The binder, a 120-residue nanobody, covered a surface of a short-chain dehydrogenase formed mostly by loops, with a helix and a few strand residues contributing. The patch offered neighbouring aromatic rings, aliphatic side chains, accessible backbone groups and scattered charges. All structures and binding effects here were computed rather than measured, and may be mistaken.

Target sequence, possibly a single domain: MAYIHEFGIVECIEKNKEYVSYEPEKYHCIGVDGDLFDELMSKDFGEKMNHLETFAHNTNRPYKSLAYFGITLIPPSSHKIFLNMVSEANDRYKSEELEELMKKIAEAIKEDRWLIHYGV

Starting nanobody, numbered sequentially and not by an antibody scheme: EVQLVESGGGLVQPGGSLTLSCAASGSIFSLYDMAWYRQAPGKKRELVAGIETDGIPFYMDSVKGRFTISRDNAKNSVYLQMNSLRAEDTAVYYCAAIRRTSSGRILLYWGQGTLVTVSS

Co-folded model of the target and the binder:
């Protein structure tokens, strides 16, 4: 079954909001192929992802890694680590999709904004 | 390895109700987050509802207030109670099990699906 992971920027994070709507255009999401992402997760990238601080569905529900079901919010404090992880992985894969993800993360760093992730 | 079998799909009139069941076998069921997805013809598969290992449910906005997900770890089963059904709910519904291993690898298993048709 084909699927993609989608990553976008939350212009204005709302505390106590449930992020439960599928709105990738609203967040200017880019996509990463699901098979590529599964391969990343099966290697060093996955181990590092297990320690990345995130939130599932709202900012009051701490998580780690991506909430593969539905929606993950990635706080600005995690962005530099996430960017470094994607950059290191892409030395191996040289993927345009991972380049676009790096650009999205870098944009979020520059604007000091949260990222939103739509999983499977 | 986890095997998932959905049941309970069928033809129902708008405003009606159905209960979907998903029976799991294989690995330890209590270690898996469970979810229901659906796919309508010509559309991307979408998450409907999920339920974490601790029993905390999560609903996408399109079904919130109408659908209820639950799990019974003693019976290795997850359920989706669907009320106030609409034509837009017509789809093949898939049960999914997901687990993140300590190495970061994602274990993802899908059922074969059960068809729900909402039509007058």

Each trial mutated the template, meaning the best design up to that point, and mutations were carried forward only where stated.

## Trial 1: position 33

The binder received tyrosine in place of Asp33, a CDR1 residue lying against target Phe69. The variant was predicted to bind less tightly than the template. It could not be placed reliably on the target; perhaps the space beside Phe69 was too small for another ring.

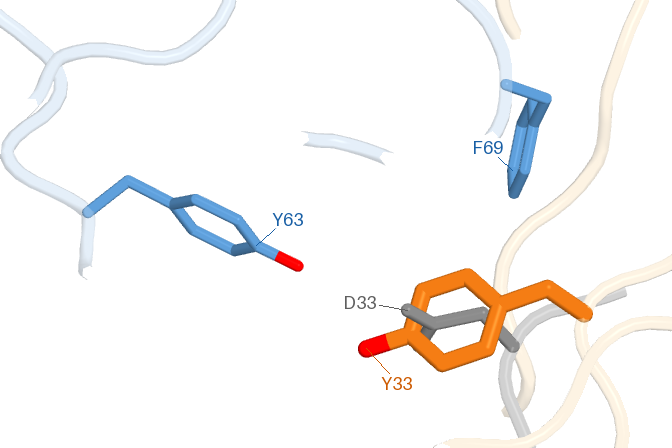
Tyrosine in place of Asp33 near target Tyr63 and Phe69, with the old side chain gray, the new one orange and target residues blue. Each close-up shows one of several predicted models, with close polar atoms joined by dashes; some don't hold up in repeat predictions, and the text doesn't count them.

## Trial 2: positions 33, 35 and 104

Tyrosine in place of Asp33 came with valine in place of Ala35 and leucine in place of Gly104. Both CDR1 residues had touched target Phe69, while Gly104 in CDR3 grazed target Met41 and Asn50. The prediction classed the variant as affinity-lowering. No dependable binding mode emerged, possibly because all three mutations added bulk.

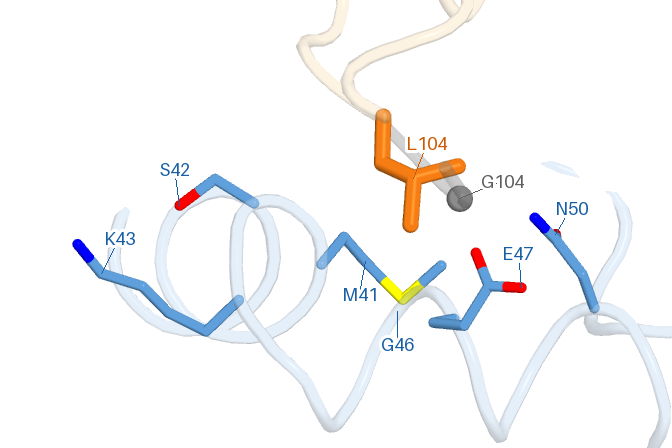
Leucine in place of Gly104, near target Met41 and Asn50.

## Trial 3: positions 100, 104 and 108

CDR3 took asparagine in place of Arg100, aspartate in place of Gly104 and methionine in place of Leu108. Arg100 had hydrogen-bonded to target Ser65 and the Leu66 backbone, and Leu108 had rested on target Val120. The computed effect was unfavorable. The variant's position was uncertain, so contacts could not explain the result.

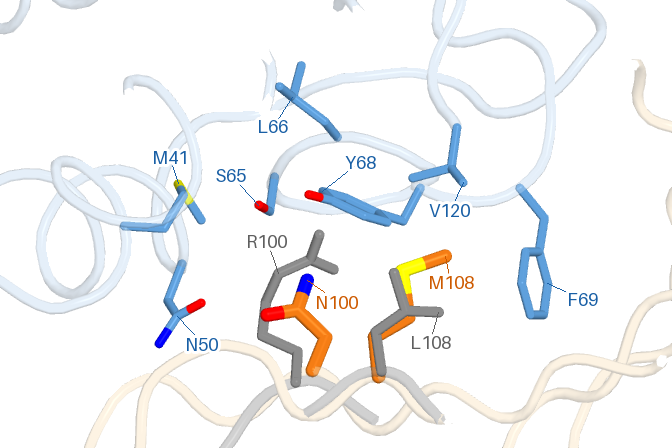
Asparagine in place of Arg100 and methionine in place of Leu108, overlaid on the template's pose by target Ser65, Leu66 and Val120.

## Trial 4: positions 58, 103 and 106

The mutations were tryptophan in place of Phe58, glycine in place of Ser103 and valine in place of Ile106. In CDR2, Phe58 had covered target Val20, His57 and Gly70; in CDR3, Ser103 had skimmed the target near Met41 and Glu47, and Ile106 had met target Tyr68. Together they were expected to disfavor complex formation. With no trustworthy pose, the cause stayed open.

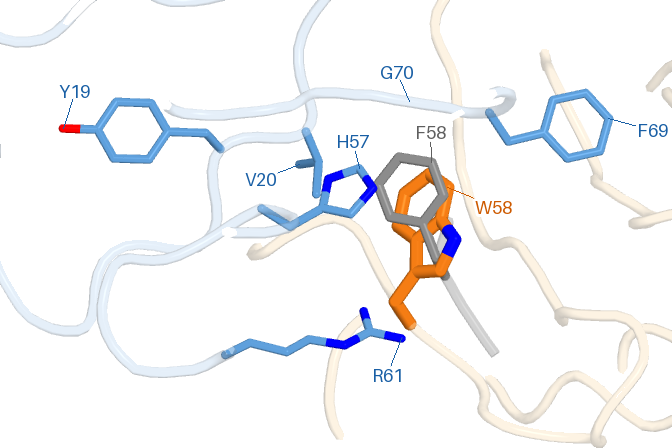
Tryptophan in place of Phe58, near target Val20, His57 and Gly70.

## Trial 5: position 35

Glutamate in place of Ala35 changed a small CDR1 side chain touching target Phe69. The modelled complex was weaker than the template's. Its geometry was unresolved, but a longer, charged side chain would plausibly be hard to bury against a nonpolar ring.

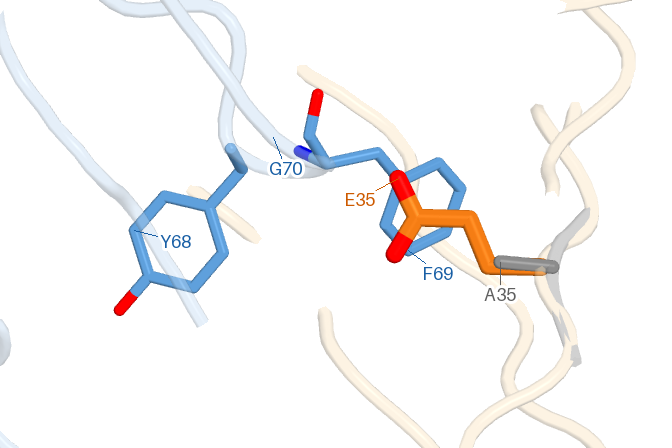
Glutamate in place of Ala35, overlaid on the template's pose by target Tyr68, Phe69 and Gly70.

## Trial 6: position 58

Serine in place of Phe58 replaced the binder ring lying on target Val20, His57 and Gly70. This variant was predicted to be affinity-lowering. It found no convincing placement, and serine was probably too small and polar to cover the same surface.

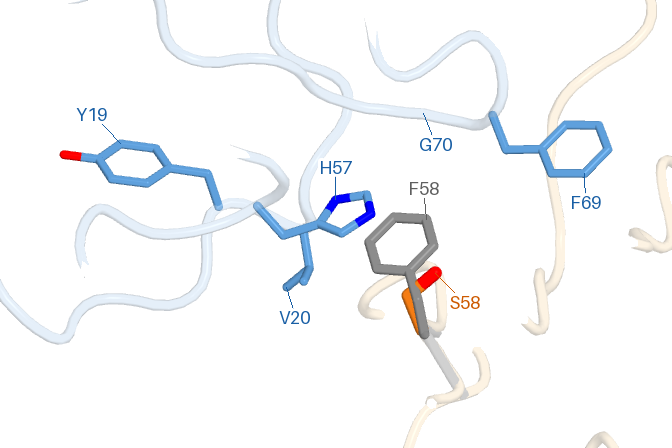
Serine in place of Phe58, overlaid on the template's pose by target Val20, His57 and Gly70.

## Trial 7: positions 33, 58 and 100

The binder carried glutamate in place of Asp33, serine in place of Phe58 and lysine in place of Arg100, facing target Phe69, His57 and Ser65 respectively. For binding, the prediction was unfavorable. No reliable complex resulted. Both charges were conserved, and the serine, detrimental alone, may have sufficed to explain the loss.

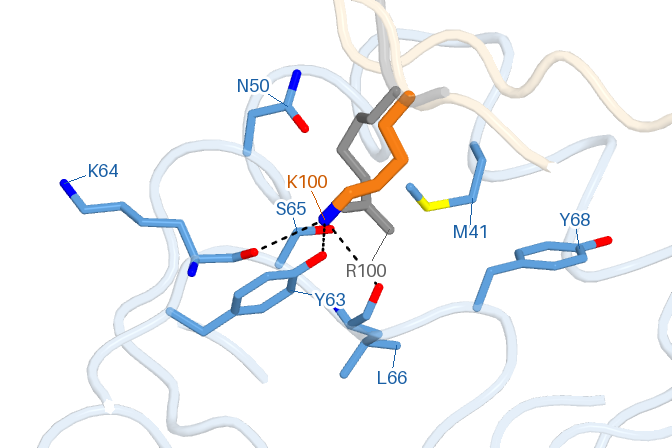
Lysine in place of Arg100, near target Ser65, Leu66 and Tyr68.

## Trial 8: positions 35, 52 and 104

This trial combined threonine in place of Ala35, glutamine in place of Glu52 and alanine in place of Gly104. Ala35 had touched target Phe69, and Glu52 in CDR2 had formed a salt bridge with target Arg61. By the prediction, the set likely disfavored complex formation. The new contacts were undetermined; crowding at Phe69 or the missing charge could have contributed.

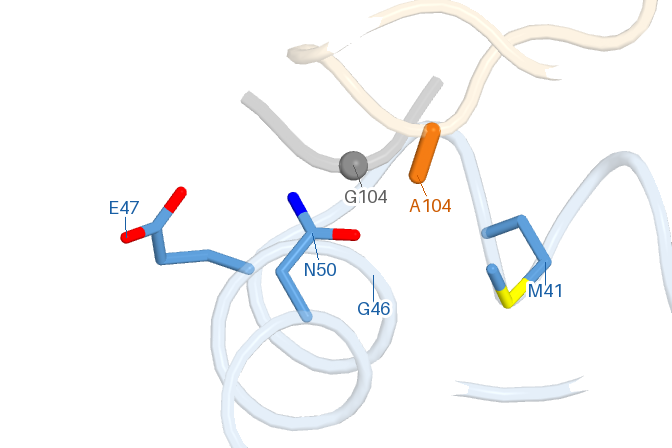
Alanine in place of Gly104, near target Met41 and Asn50.

## Trial 9: position 105

CDR3 received glycine in place of Arg105, which had only brushed Met41 and Ser42 of the target helix. The variant was predicted to bind far more tightly and became the template. Gly105 made only glancing contact with Met41, while binder Leu108 gained packing on target Phe69. Removing a long, charged side chain and freeing the backbone may have let CDR3 settle better, although the local contacts hardly explained so large a gain.

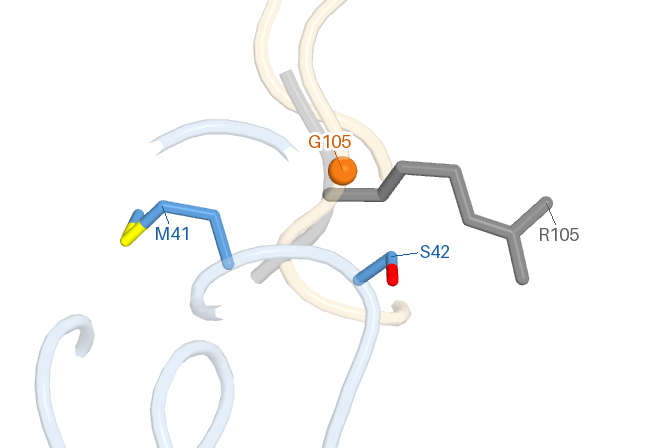
Glycine in place of Arg105, near target Met41 and Ser42.

## Trial 10: positions 96, 100 and 104

The CDR3 mutations were isoleucine in place of Ala96, asparagine in place of Arg100 and leucine in place of Gly104. Ala96 had sat against target Phe69, and Arg100 had bonded to target Ser65 and Leu66. The variant was computed to be strongly affinity-lowering. Its pose was uncertain, leaving added bulk and lost hydrogen bonds as possible causes.

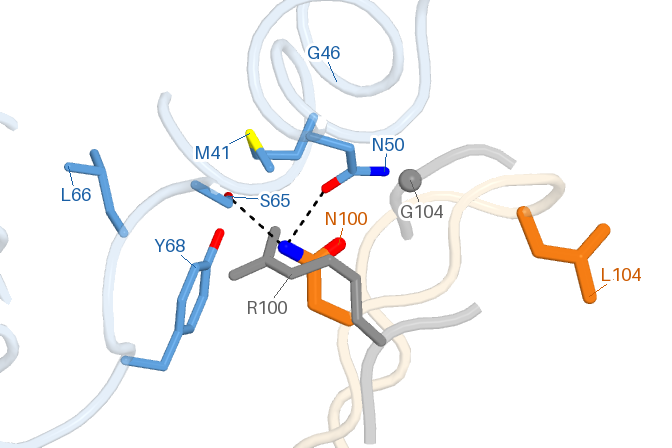
Asparagine in place of Arg100 and leucine in place of Gly104, near target Met41, Ser65 and Leu66.

## Trial 11: positions 52, 58 and 103

The binder took aspartate in place of Glu52, leucine in place of Phe58 and aspartate in place of Ser103. The old residues had respectively paired with target Arg61, covered target Val20 and His57, and grazed target Met41, Lys43 and Glu47. The predicted effect was very unfavorable. No clear binding mode remained; losing the ring or placing an acid near Glu47 might have been responsible.

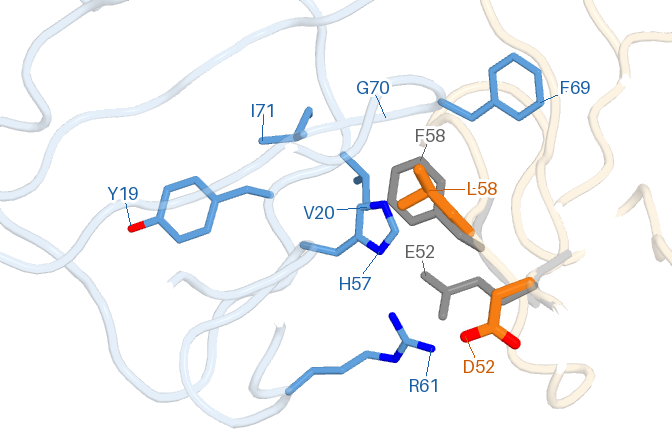
Leucine in place of Phe58 and aspartate in place of Glu52, overlaid on the template's pose by target His57 and Arg61.

## Trial 12: position 100

Serine in place of Arg100 shortened the binder residue bonded to target Ser65 and the Leu66 backbone. The mutation was expected to disfavor complex formation. Ser100 held no lasting contact with the target, and new packing of binder Ile106 on target Asp38 apparently did not make up for the lost bonds.

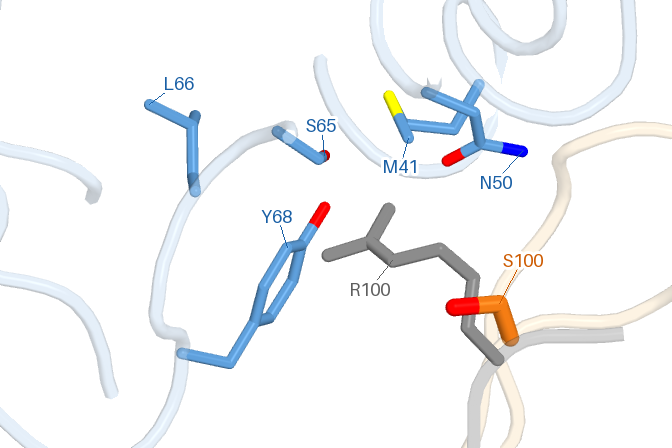
Serine in place of Arg100, near target Ser65, Leu66 and Tyr68.

## Trial 13: positions 100, 104 and 107

CDR3 received tyrosine in place of Arg100, proline in place of Gly104 and lysine in place of Leu107. Arg100 had bonded to target Ser65 and Leu66, Gly104 had brushed target Met41, Gly46 and Asn50, and Leu107 had no consistent partner. The modelled complex was tighter, and this variant became the template.

Tyr100 lay against target Tyr68 and hydrogen-bonded to its backbone, whereas Pro104 touched the target only lightly and Lys107 made no stable contact. Binder Asp61 gained a hydrogen bond to target Ser21, and binder Glu52 lost its salt bridge. Tyrosine's combination of packing and hydrogen bonding was a plausible contributor, but no variant isolated it.

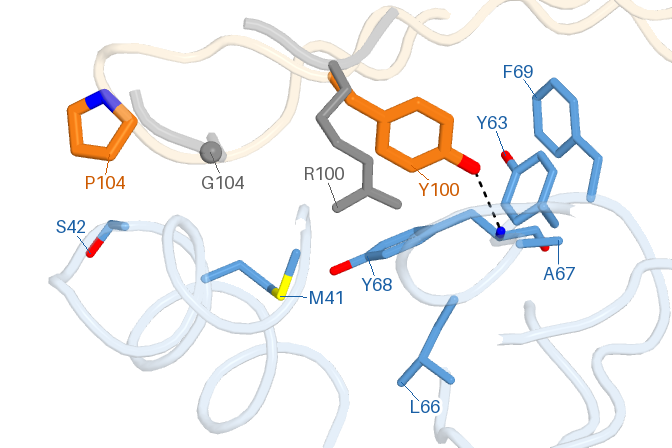
Tyrosine in place of Arg100 and proline in place of Gly104, near target Met41, Ser42 and Tyr68.

## Trial 14: position 58

Glutamine in place of Phe58 replaced a binder ring that now rested on target His57, Phe69 and Gly70. The prediction marked it as strongly affinity-lowering. Gln58 kept only His57, and in the binder framework Asp61 lost its bond to target Ser21 and Trp110 left target Met1. Binder Glu52 regained target Arg61 and Tyr100 bonded to the target Leu66 backbone, but these polar gains seemingly could not replace the aromatic packing.

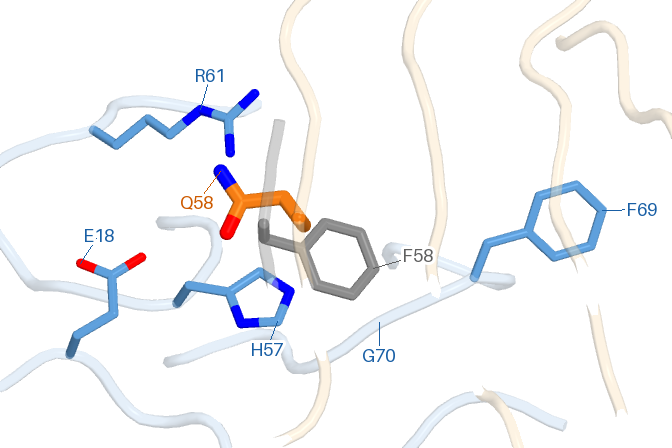
Glutamine in place of Phe58, near target His57, Phe69 and Gly70.

## Trial 15: positions 59, 98 and 108

The binder carried glutamate in place of Tyr59, glutamine in place of Ile98 and tryptophan in place of Leu108. Tyr59 in CDR2 had grazed target Val20; in CDR3, Ile98 had met target Tyr68 and Phe69, and Leu108 target Tyr3 and Phe69. The computed effect was unfavorable.

Glu59 and Gln98 kept the same partners, while Trp108 lay on target Tyr68, Phe69 and Val120. Binder Met60 lost target Ser21 and Tyr22. An amide against the rings, or displacement by the bulky tryptophan, may have cost more than the new packing supplied.

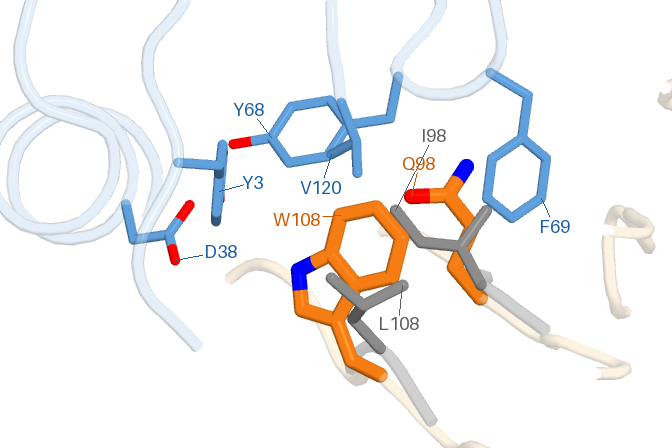
Tryptophan in place of Leu108 and glutamine in place of Ile98, near target Tyr3, Tyr68, Phe69 and Val120.

## Trial 16: position 58

Valine in place of Phe58 put a branched side chain where the binder had met target His57, Phe69 and Gly70. As modelled, it likely disfavored complex formation. Val58 reached only His57, and binder Met60 lost target Tyr22. Nonpolar character alone appeared insufficient without the ring's reach.

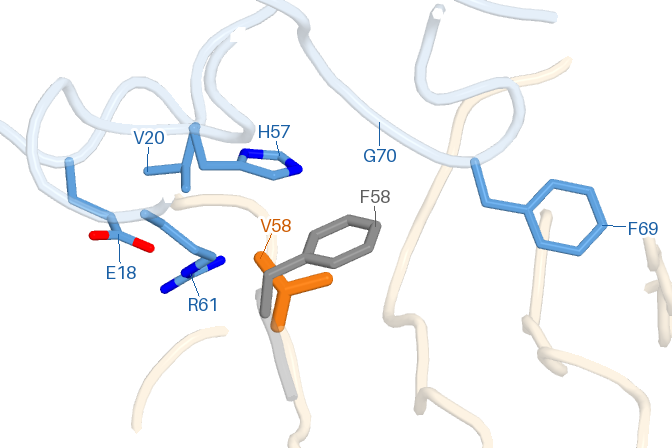
Valine in place of Phe58, near target His57, Phe69 and Gly70.

## Trial 17: positions 34, 98 and 105

The mutations were valine in place of Met34, asparagine in place of Ile98 and tryptophan in place of Gly105. Met34 in CDR1 had skimmed target Phe69, Ile98 had touched target Tyr68 and Phe69, and Gly105 had shared a backbone hydrogen bond with target Met41. The variant was predicted to bind far less tightly than the template.

Val34 and Asn98 kept their neighbours, and Trp105 spread over target His5, Phe37, Met41 and Tyr68. However, the binder shifted, and target Tyr68 lost both its bond to binder Tyr100 and its packing with Ile106. The extra contacts may have come at the expense of the existing fit.

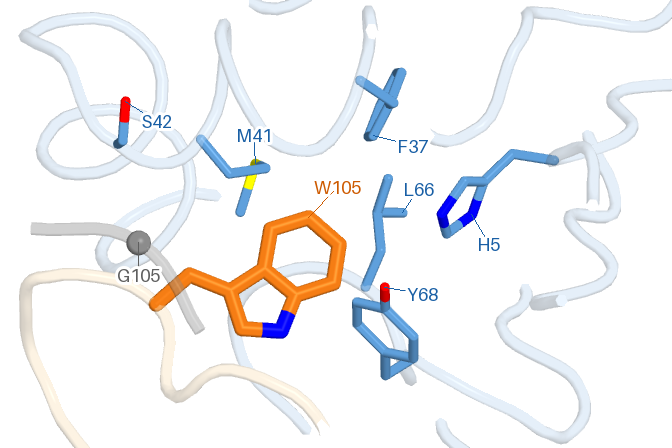
Tryptophan in place of Gly105, near target His5, Phe37, Met41 and Tyr68.

## Trial 18: positions 58, 97 and 98

The binder took threonine in place of Phe58 and methionine in place of both Ala97 and Ile98. All three had contacted target Phe69, Ala97 only faintly. The variant was computed to be affinity-lowering.

The methionines retained the earlier contacts. Thr58 touched target His57 and hydrogen-bonded to Arg61 but lost Phe69 and Gly70, and binder Tyr100 switched its bond from the target Tyr68 backbone to that of Leu66. The missing ring was again a likely factor, though not separable here.

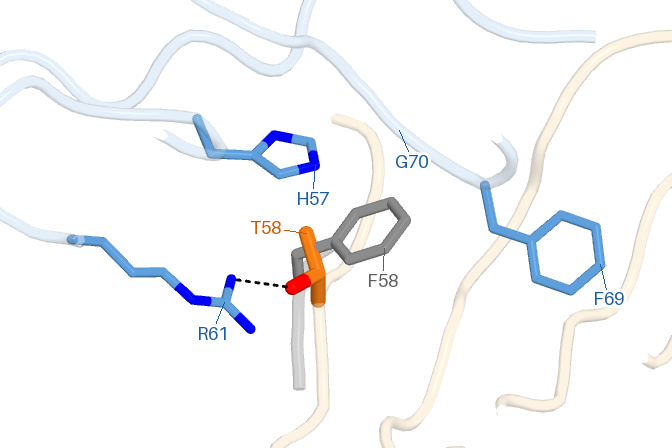
Threonine in place of Phe58, near target His57, Arg61, Phe69 and Gly70.

## Trial 19: positions 52, 98 and 104

This trial combined aspartate in place of Glu52, valine in place of Ile98 and alanine in place of Pro104. Glu52 had lacked a steady partner, Ile98 had rested on target Tyr68 and Phe69, and Pro104 had brushed target Met41, Ser42 and Lys43. The predicted effect was favorable, and the variant became the template.

Asp52 formed a salt bridge with target Arg61, Val98 kept both rings, and Ala104 stayed peripheral. Binder Asp33 gained packing on target Phe69, as did binder Ile106 on target Met41. Smaller side chains may have allowed a closer fit, but the credit could not be divided. Asp52 and Ala104 had each appeared in a losing combination, so context probably mattered.

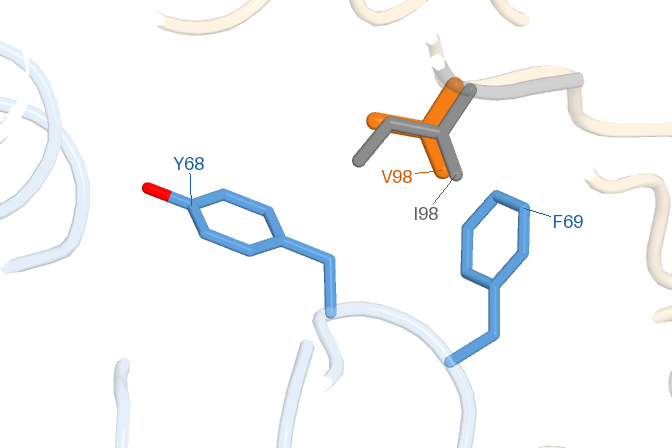
Valine in place of Ile98, near target Tyr68 and Phe69.

## The resulting design

The variant from trial 19 was the best overall, with a confidently modelled interface and predicted binding far better than the start's. Its changed residues were Asp52, Val98, Tyr100, Ala104, Gly105 and Lys107.

Final sequence: EVQLVESGGGLVQPGGSLTLSCAASGSIFSLYDMAWYRQAPGKKRELVAGIDTDGIPFYMDSVKGRFTISRDNAKNSVYLQMNSLRAEDTAVYYCAAVRYTSSAGIKLYWGQGTLVTVSS

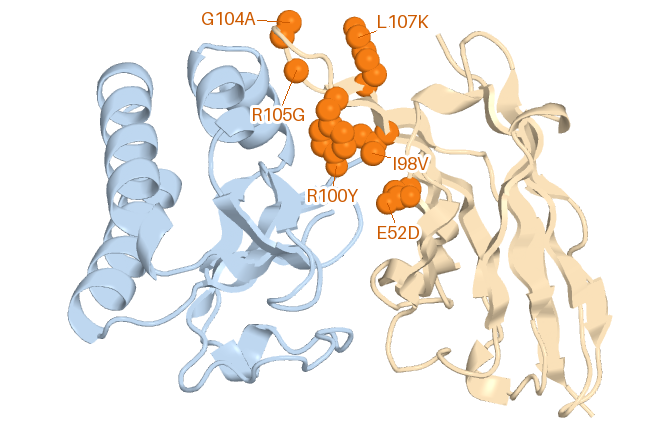
The final complex, with the target pale blue, the binder pale orange and side chains differing from the start as orange spheres.

## What the predictions favored

The predictions favored a binder fitted closely around target Tyr68 and Phe69, with small side chains at binder positions 33, 35 and 96 and aliphatic ones at 98, 106 and 108. Binder Phe58, spanning target His57, Phe69 and Gly70, was the clearest preference, since every variant replacing it fared worse. The best design also paired Tyr100 with target Tyr68 and Asp52 with target Arg61, although neither mutation was tested alone. Framework residues completed the interface: Tyr37 on target Phe69 and Val120, Met60 and Asp61 on target Val20 and Ser21, and Arg45 and Trp110 on target Met1.

Beside the target helix, glycine at binder position 105 gave the largest predicted gain. The predictions argued against bulk at binder position 33, glutamate at 35, losing the ring at 58 and serine at 100. Less certainly, because the evidence came from combinations, they also disfavored amides at 98 and large side chains at 104 and 105.